Student: The target is a DUF1768-domain-containing protein from Agaricomycetes: MHSKRWHKGYAMPPSTTQARRDEPLYFYGDSRHPHYEFSNFSPHDVEYHGQIYPTAAHLFEAYKFFTTAPEISERIRQLPKPRDALAEALKSELKDLVRADWHDVRVRVMERVLEMKFTQHQELRQILLSTGGRELVNDSTDDVFWGAGQDGKGHNELGKVLMRLRAKLQYGD

The starting binder is an 82-residue minibinder: SSSSSSEELMERLEAHLKALARLLRSLSKKAKEEEESKSAKSSSSSSSSSDDDDDDIALELSDIMASLEQIIKLAREMASEV

Computed backbone of the complex, before any changes:
């Protein structure tokens, strides 16, 4: 980023002009962080197939086992905290029970989980739409795929899913 | 006693059957809602992207097939006890 003196004659397009409209929005899975409600860890339950998952994280992690070991999915659903659900799903003894196609479907699963979260909670839908066209960035230093990573060069796939969902909901989906 | 092994297989089979039943009931509910939405005809009711609906259907079908494969596997394991 060369914000110092990138172009002496460069003019911003006249219609873009408020800095807040152009600024990335950072969110993170800590309840003290601004925009915590965009994270998988916010306490917004999700109904899926007639079952209530305490957070998006519970459902996302349970999804790894629905077809291979639904008893593990149920155990995850009943854990009290979203970080407990994450830790349970990462246990080495469960590794071979994660659905074989997980890496092929995990982004689509996240899209479905977050669509359910943001449509089942009308306040969240409105909050997401209020971000306009801003880039949404998951400010996780530990997660290169779902977040920005330590150096800001992570894939930010969670932010990308939210931006696609925002676009979908603007047009009535 | 072989009953404890049979009990484990039965419990796993029941868990898979219950999970499949939930999936199928949810798909049935979605199909009813889709039919009612079509009767309330509107240009805004058309999806902005039919690719998302196709991806959802593909994922649900994959989940159904994977669940059925596990159910068949468990049933074969139970039948192989002599």
């Amino acid at each position: 980023m060369h914000s110092k003196r990138w172009h002496k004659g460069y003019a911003m397009p006249p219609s873009t002009t408020q800095a807040r409209r152009d600024e990335p929005l950072y969110f993170y899975g800590d309840s003290r962080h601004p925009h915590y409600e965009f994270s998988n860890f916010s306490p917004h339950d999700v109904e899926y197939h007639g079952q209530i998952y305490p957070t998006a994280a519970h459902l996302f992690e349970a999804y790894k086992f629905f077809t291979t070991a639904p008893e593990i999915s149920e155990r995850i659903r009943q854990l009290p905290k979203p970080r407990d659900a994450l830790a349970e799903a990462l246990k080495s003894e469960l590794k071979d029970l994660v659905r074989a196609d997980w890496h092929d479907v995990r982004v689509r699963v996240m899209e479905r989980v977050l669509e359910m979260k943001f449509t089942q909670h009308q306040e969240l839908r409105q909050i997401l739409l209020s971000t306009g066209g801003r880039e949404l960035v998951n400010d996780s230093t530990d997660d290169v795929f779902w977040g920005a990573g330590q150096d800001g060069k992570g894939h930010n796939e969670l932010g990308k899913v939210l931006m696609r969902l925002r676009a979908k909901l603007q047009y009535g989906d | 006693s072989s009953s404890s092994s049979s009990e484990e297989l039965m419990e796993r089979l029941e868990a898979h059957l219950k999970a499949l039943a939930r999936l199928l009931r949810s798909l049935s509910k979605k199909a009813k809602e889709e039919e009612e939405s079509k009767s309330a005809k509107s240009s805004s009711s058309s999806s902005s992207s039919s690719d998302d609906d196709d991806d959802d259907i593909a994922l649900e079908l994959s989940d159904i097939m994977a669940s059925l494969e596990q159910i068949i596997k468990l049933a074969r394991e139970m039948a192989s006890e002599v």

Where do they meet?

Tutor: The binder's first helix lies along the target's His49, Gln51, Thr68 and Pro70. Its second helix brings acidic side chains to the target's Arg99, Arg108, Arg112 and Lys168. All structures and binding changes here are computed predictions, not measurements.

Student: Does S62M+D63E bring about stronger binding than the start?

Tutor: No, predicted binding weakens sharply, and no reliable pose remains. Binder Ser62 only grazes target Asp101, but Asp63 hydrogen-bonds to target Tyr63 and pairs with Arg99. The longer glutamate may fit poorly there.

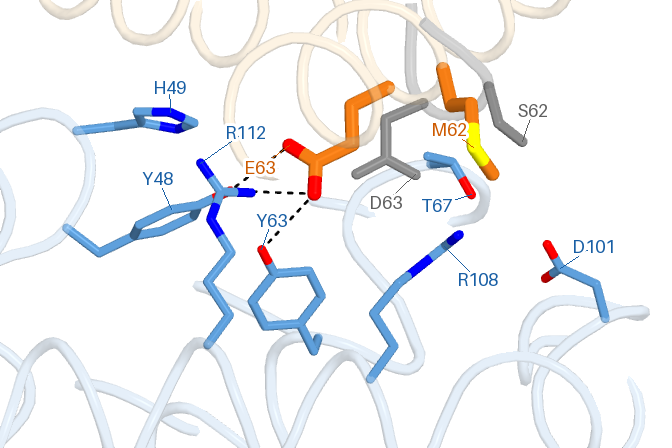
S62M and D63E near target Tyr63, Thr67 and Asp101, with old side chains gray, new ones orange and target residues blue. Here and below, any dashes link polar atoms that lie close in one sampled model; the text goes by what most predictions agree on, which may be fewer bonds.

Student: How does D52G+D63S affect recognition of the target?

Tutor: Predicted recognition suffers badly, with no dependable pose. Both swaps remove a charged partner, binder Asp52 for target Lys168 and Asp63 for Arg99, so either could be responsible.

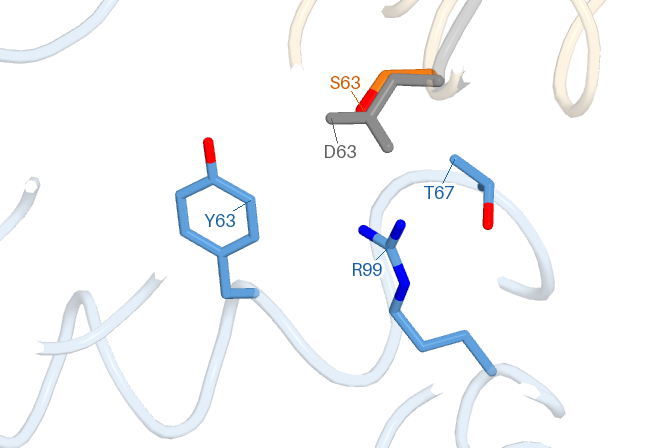
D63S beside target Tyr63, Thr67 and Arg99.

Student: What does A15F+S62K do to binding?

Tutor: It strengthens predicted binding and becomes the running best. Where alanine hardly reaches, binder Phe15 rests against target Pro70, Glu71 and Glu74. Lys62 turns a glancing contact with target Asp101 into a salt bridge. Both plausibly help.

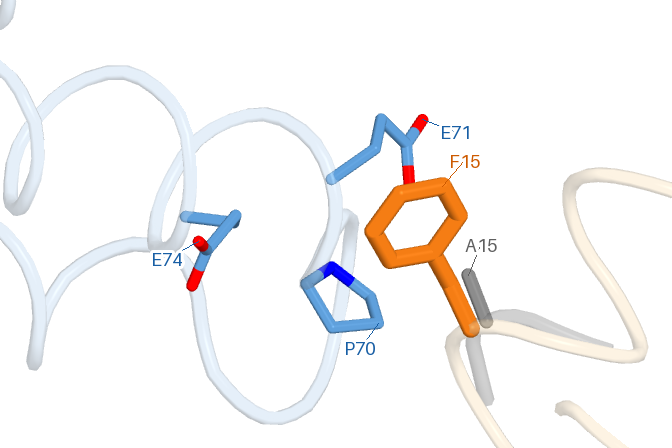
A15F beside target Pro70, Glu71 and Glu74.

Student: Is D56Y+E60R likely to make the binder stickier?

Tutor: No, likely far less sticky, with no trustworthy pose. Binder Asp56 pairs with target Arg108 and Arg112, and Glu60 with Arg112. A bulky ring and a positive charge probably suit those arginines poorly.

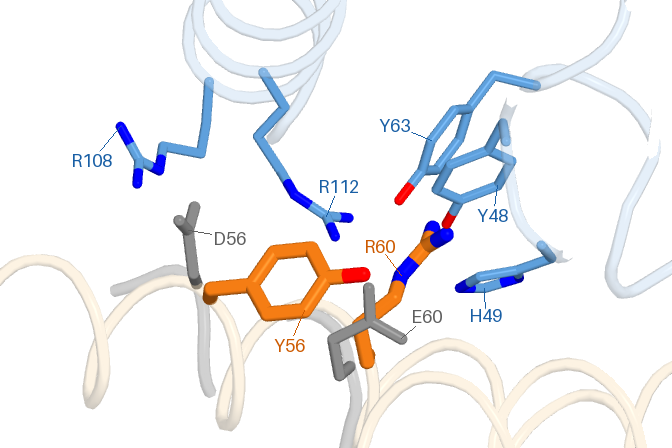
D56Y and E60R, laid onto the earlier pose, near target Arg108 and Arg112.

Student: Does S26G+E35K+D55A+A66F bind more strongly than the running best?

Tutor: No, predicted binding roughly matches it, so the running best stays. Binder Phe66 extends alanine's contact with target Thr67 to Arg99 and Asp101, while Gly26 nearly loses target His49. These may cancel. Ala55 still touches target Arg108, and position 35 has no lasting contact.

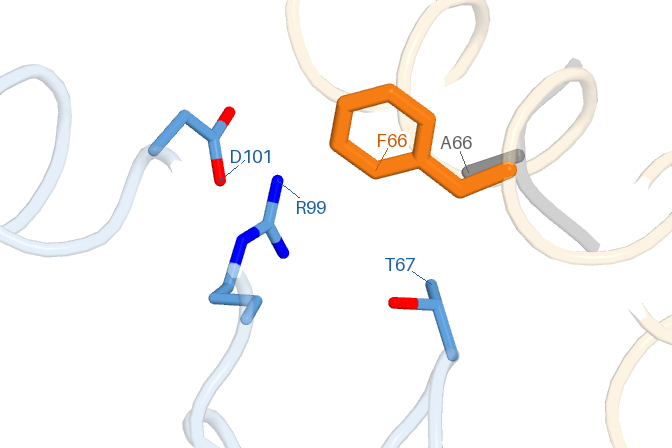
A66F beside target Thr67, Arg99 and Asp101.

Student: Could you help me understand the effect of R12P+H16F+D52E+L59I on recognition?

Tutor: Predicted recognition suffers greatly, and the pose becomes uncertain. Proline may disrupt the first helix. The other swaps alter binder contacts: His16 with target Thr68 and Pro70, Asp52 with Arg108 and Lys168, and Leu59 with Val105 and Arg112. The blame cannot be separated.

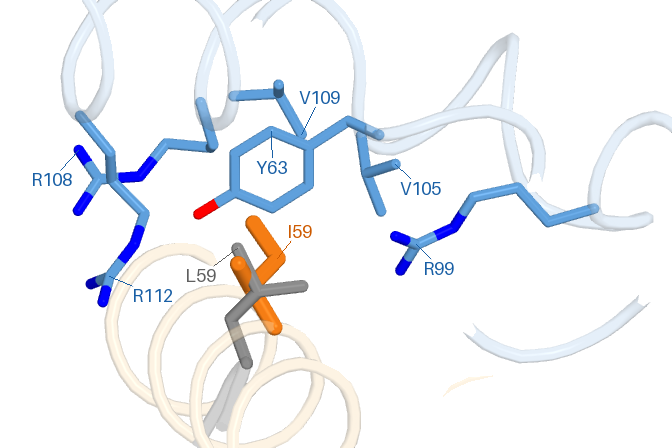
L59I near target Val105, Arg108 and Arg112.

Student: What does D56Q+E60L do to binding?

Tutor: It greatly weakens predicted binding, leaving no convincing pose. Both acids facing target Arg112 disappear. Even without an added positive charge, losing them together seems costly.

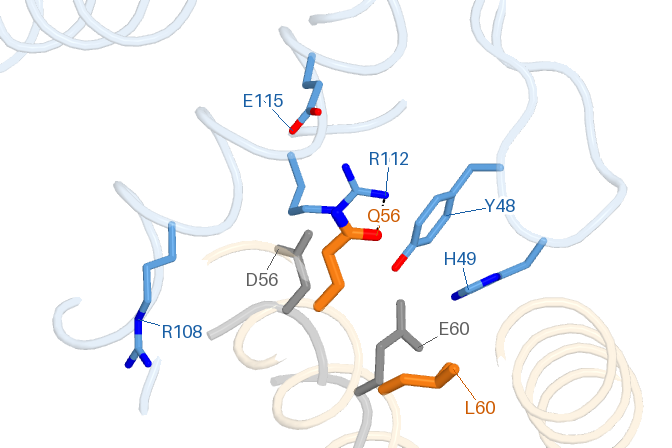
D56Q and E60L near target Arg108 and Arg112.

Student: Is R22G+L59N likely to make it stickier?

Tutor: No, likely much less sticky, and the model finds no settled pose. Glycine removes binder Arg22's hydrogen bond to target Gln51 and may loosen the helix. Polar Asn59 probably covers target Val105 less well than leucine.

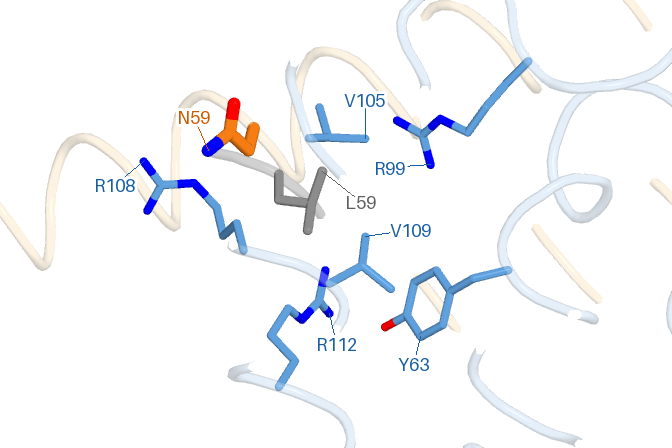
L59N near target Val105 and Arg112.

Student: Does D55A+D56N bring about stronger binding?

Tutor: Yes, stronger binding is predicted, and this becomes the running best. Binder Ala55 draws back from target Arg108. Asn56 gives up aspartate's salt bridges but hydrogen-bonds to Arg108 and still leans on Arg112. It also removes a charge close to target Glu115, which may relieve repulsion, although binder Asp52 now sits near that glutamate.

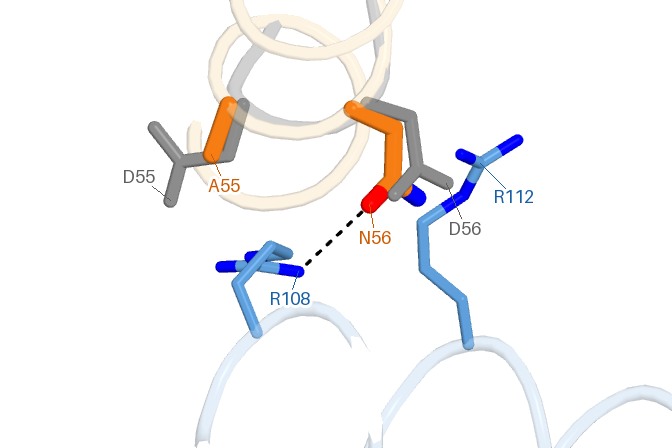
D55A and D56N beside target Arg108 and Arg112.

Student: I wonder how K62H+Q70I affects recognition.

Tutor: Predicted recognition suffers heavily. Binder His62 only brushes target Asp101, losing lysine's salt bridge, and Asp63 loses its hydrogen bond to target Tyr63. Position 70 skims target Thr67 and Thr68 either way, so the swap at 62 is the likelier cause.

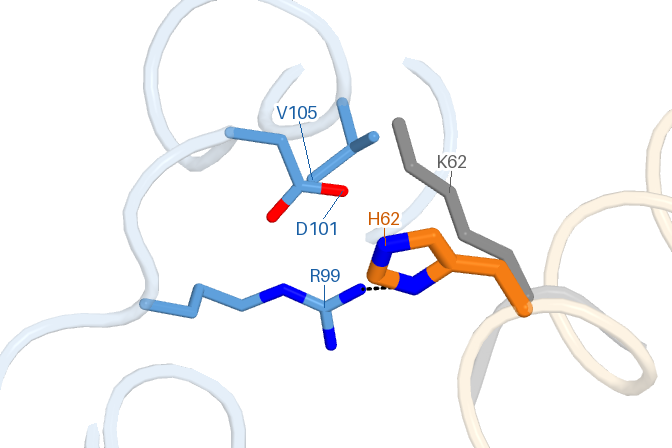
K62H near target Arg99 and Asp101.

Student: What does D52S+M65E do to binding?

Tutor: Nothing notable; predicted binding holds steady, and the running best stays. Binder Ser52 trades salt bridges with target Arg108 and Lys168 for a hydrogen bond to Lys168, but escapes the like charges of Glu111 and Glu115. That may be an even exchange. Position 65 makes no regular contact.

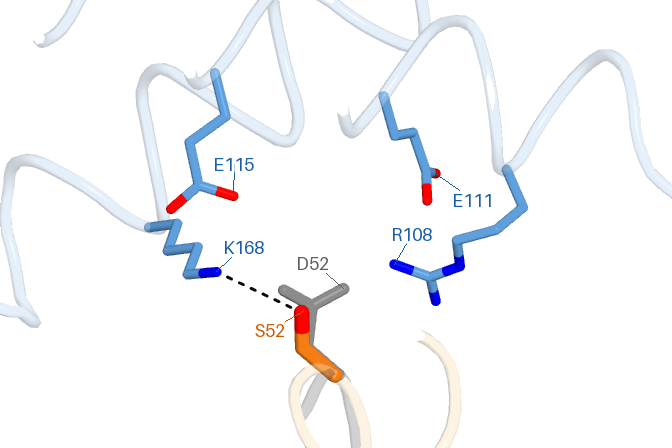
D52S among target Arg108, Glu111, Glu115 and Lys168.

Student: Is S26N+K30M+A66M+Q70N likely to make it stickier?

Tutor: Yes, likely stickier, and it becomes the running best. Binder Asn26 keeps serine's hydrogen bond to target His49, and Met30 removes a positive charge near target Arg112. Met66 reaches beyond target Thr67 to Arg99 and Asp101, while Asn70 turns a faint contact into a hydrogen bond with Thr67's backbone. No single swap can be credited.

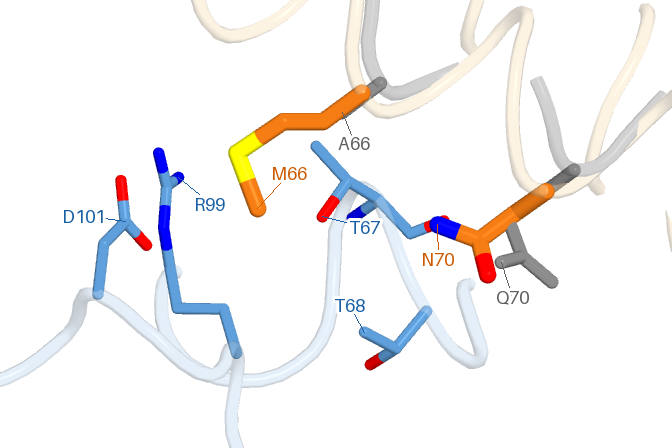
A66M and Q70N near target Thr67, Arg99 and Asp101.

Student: Does L23D+E60Q bind more strongly than that design?

Tutor: No, predicted binding weakens. Binder Asp23 replaces leucine's packing against target His49 with a hydrogen bond. Gln60 still bonds to His49, but its salt bridge with target Arg112 becomes a neutral hydrogen bond. Both may be poorer substitutes.

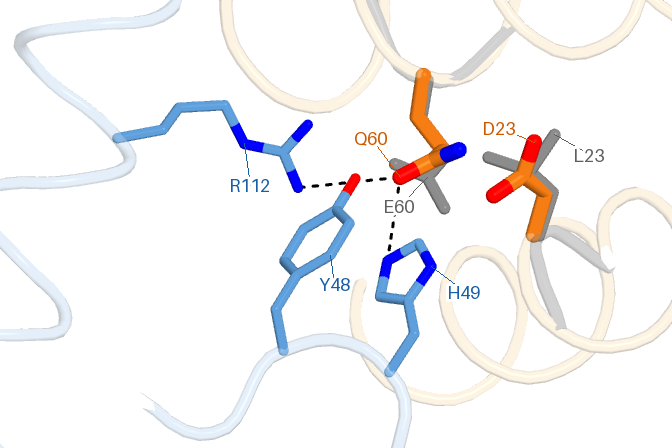
L23D and E60Q near target His49 and Arg112.

Student: What is the effect of F15Y+L23I+N56S+D63A on recognition?

Tutor: Predicted recognition suffers severely, with no credible pose. Binder Ala63 cannot reproduce aspartate's bonds to target Tyr63 and Arg99, making it a suspect. However, the other swaps also alter residues touching target Pro70, His49 and Arg108.

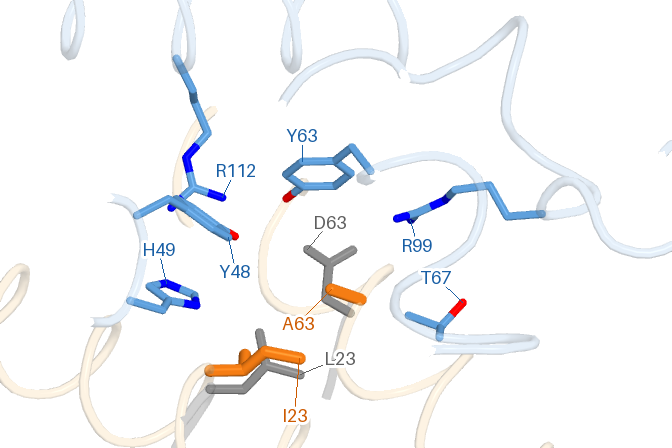
D63A and L23I, laid onto the earlier pose, near target His49, Tyr63 and Arg99.

Student: What does L23F+D53H+L59F+N70Q do to binding?

Tutor: It weakens predicted binding. Binder Phe23 adds target Thr67 to its His49 contact, and Phe59 spreads from Val105 and Arg108 to Tyr63, Val109 and Arg112. But His53 loses aspartate's salt bridge with target Lys168, and Gln70 loses the backbone bond to Thr67. The extra packing apparently does not compensate.

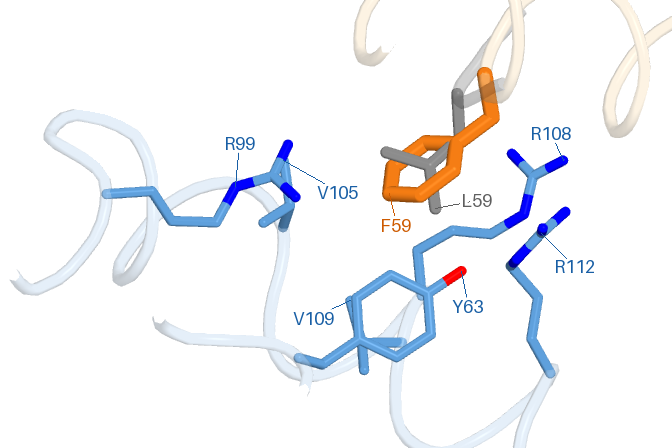
L59F among target Tyr63, Val105, Arg108, Val109 and Arg112.

Student: Is L23I+D52E+E60D+D63N likely to make it stickier?

Tutor: No, likely less sticky. Binder Ile23 and Asp60 preserve their predecessors' contacts. Glu52 touches target Lys168 but loses the salt bridges to it and Arg108, while Asn63 hydrogen-bonds to target Tyr63 and Arg99 without the charge pairing. Since serine is tolerated at 52, the lost charge at 63 may matter more.

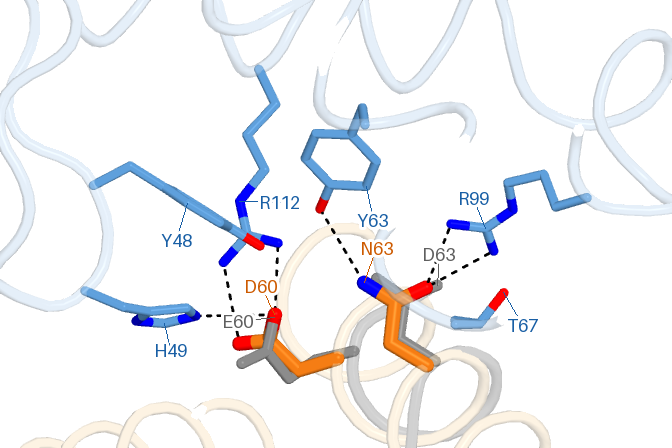
D63N and E60D near target His49, Tyr63, Arg99 and Arg112.

Student: Does L23D+S48L bring about stronger binding?

Tutor: No, predicted binding weakens. Binder Asp23 again exchanges packing on target His49 for a hydrogen bond, and Ala19 slips off target Pro70. Position 48 has no persistent contact before or after, which points toward the loss of Leu23.

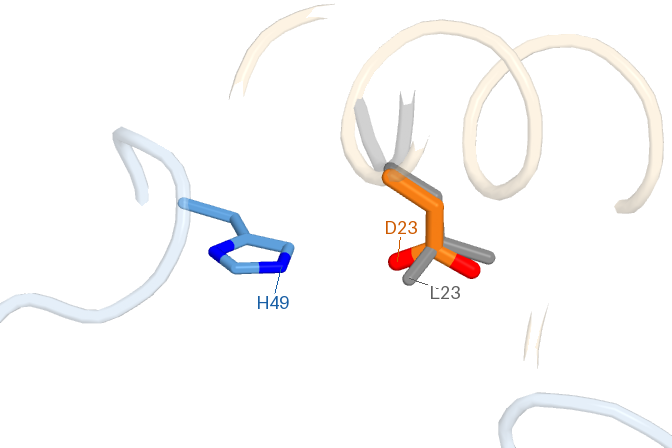
L23D beside target His49.

Student: Which design is best overall?

Tutor: The one carrying A15F+S62K, D55A+D56N and S26N+K30M+A66M+Q70N. It has a confidently modelled interface and far better predicted binding than the start: SSSSSSEELMERLEFHLKALARLLRNLSKMAKEEEESKSAKSSSSSSSSSDDDDANIALELKDIMMSLENIIKLAREMASEV

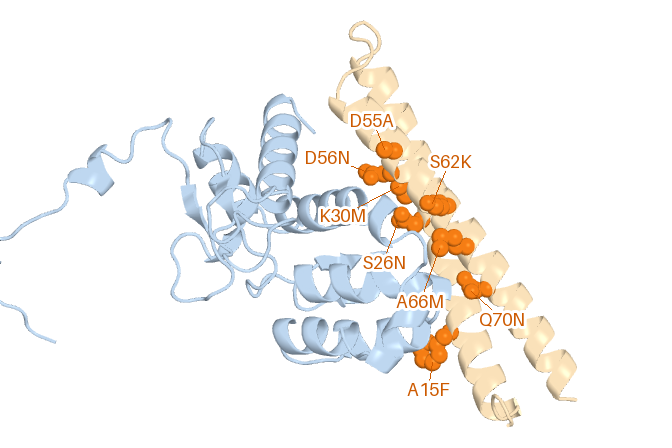
The final complex, with the target pale blue, the binder pale orange and side chains that differ from the start as orange spheres.

Student: So what does this target want from a binder?

Tutor: Most swaps come in groups, so the lessons are inferences. On the first helix, the predictions favor Phe15 against target Pro70, Arg22 bonding to Gln51, and nonpolar Leu23 beside His49.

On the second, they favor matched charges: binder Asp63 with target Arg99 and Tyr63, Glu60 with Arg112, Lys62 with Asp101, and perhaps Asp53 with Lys168. Near the target's mixed charges around Arg108 and Glu115, short neutral polar groups can serve, with Asn56 favored and Ser52 tolerated. Leu59 covers target Val105, while Met66 and Asn70 engage Thr67.

The predictions argue against replacing Asp63 or Leu59, putting aspartate at 23, giving up the lysine at 62, or combining a larger residue at 56 with loss of the acid at 60.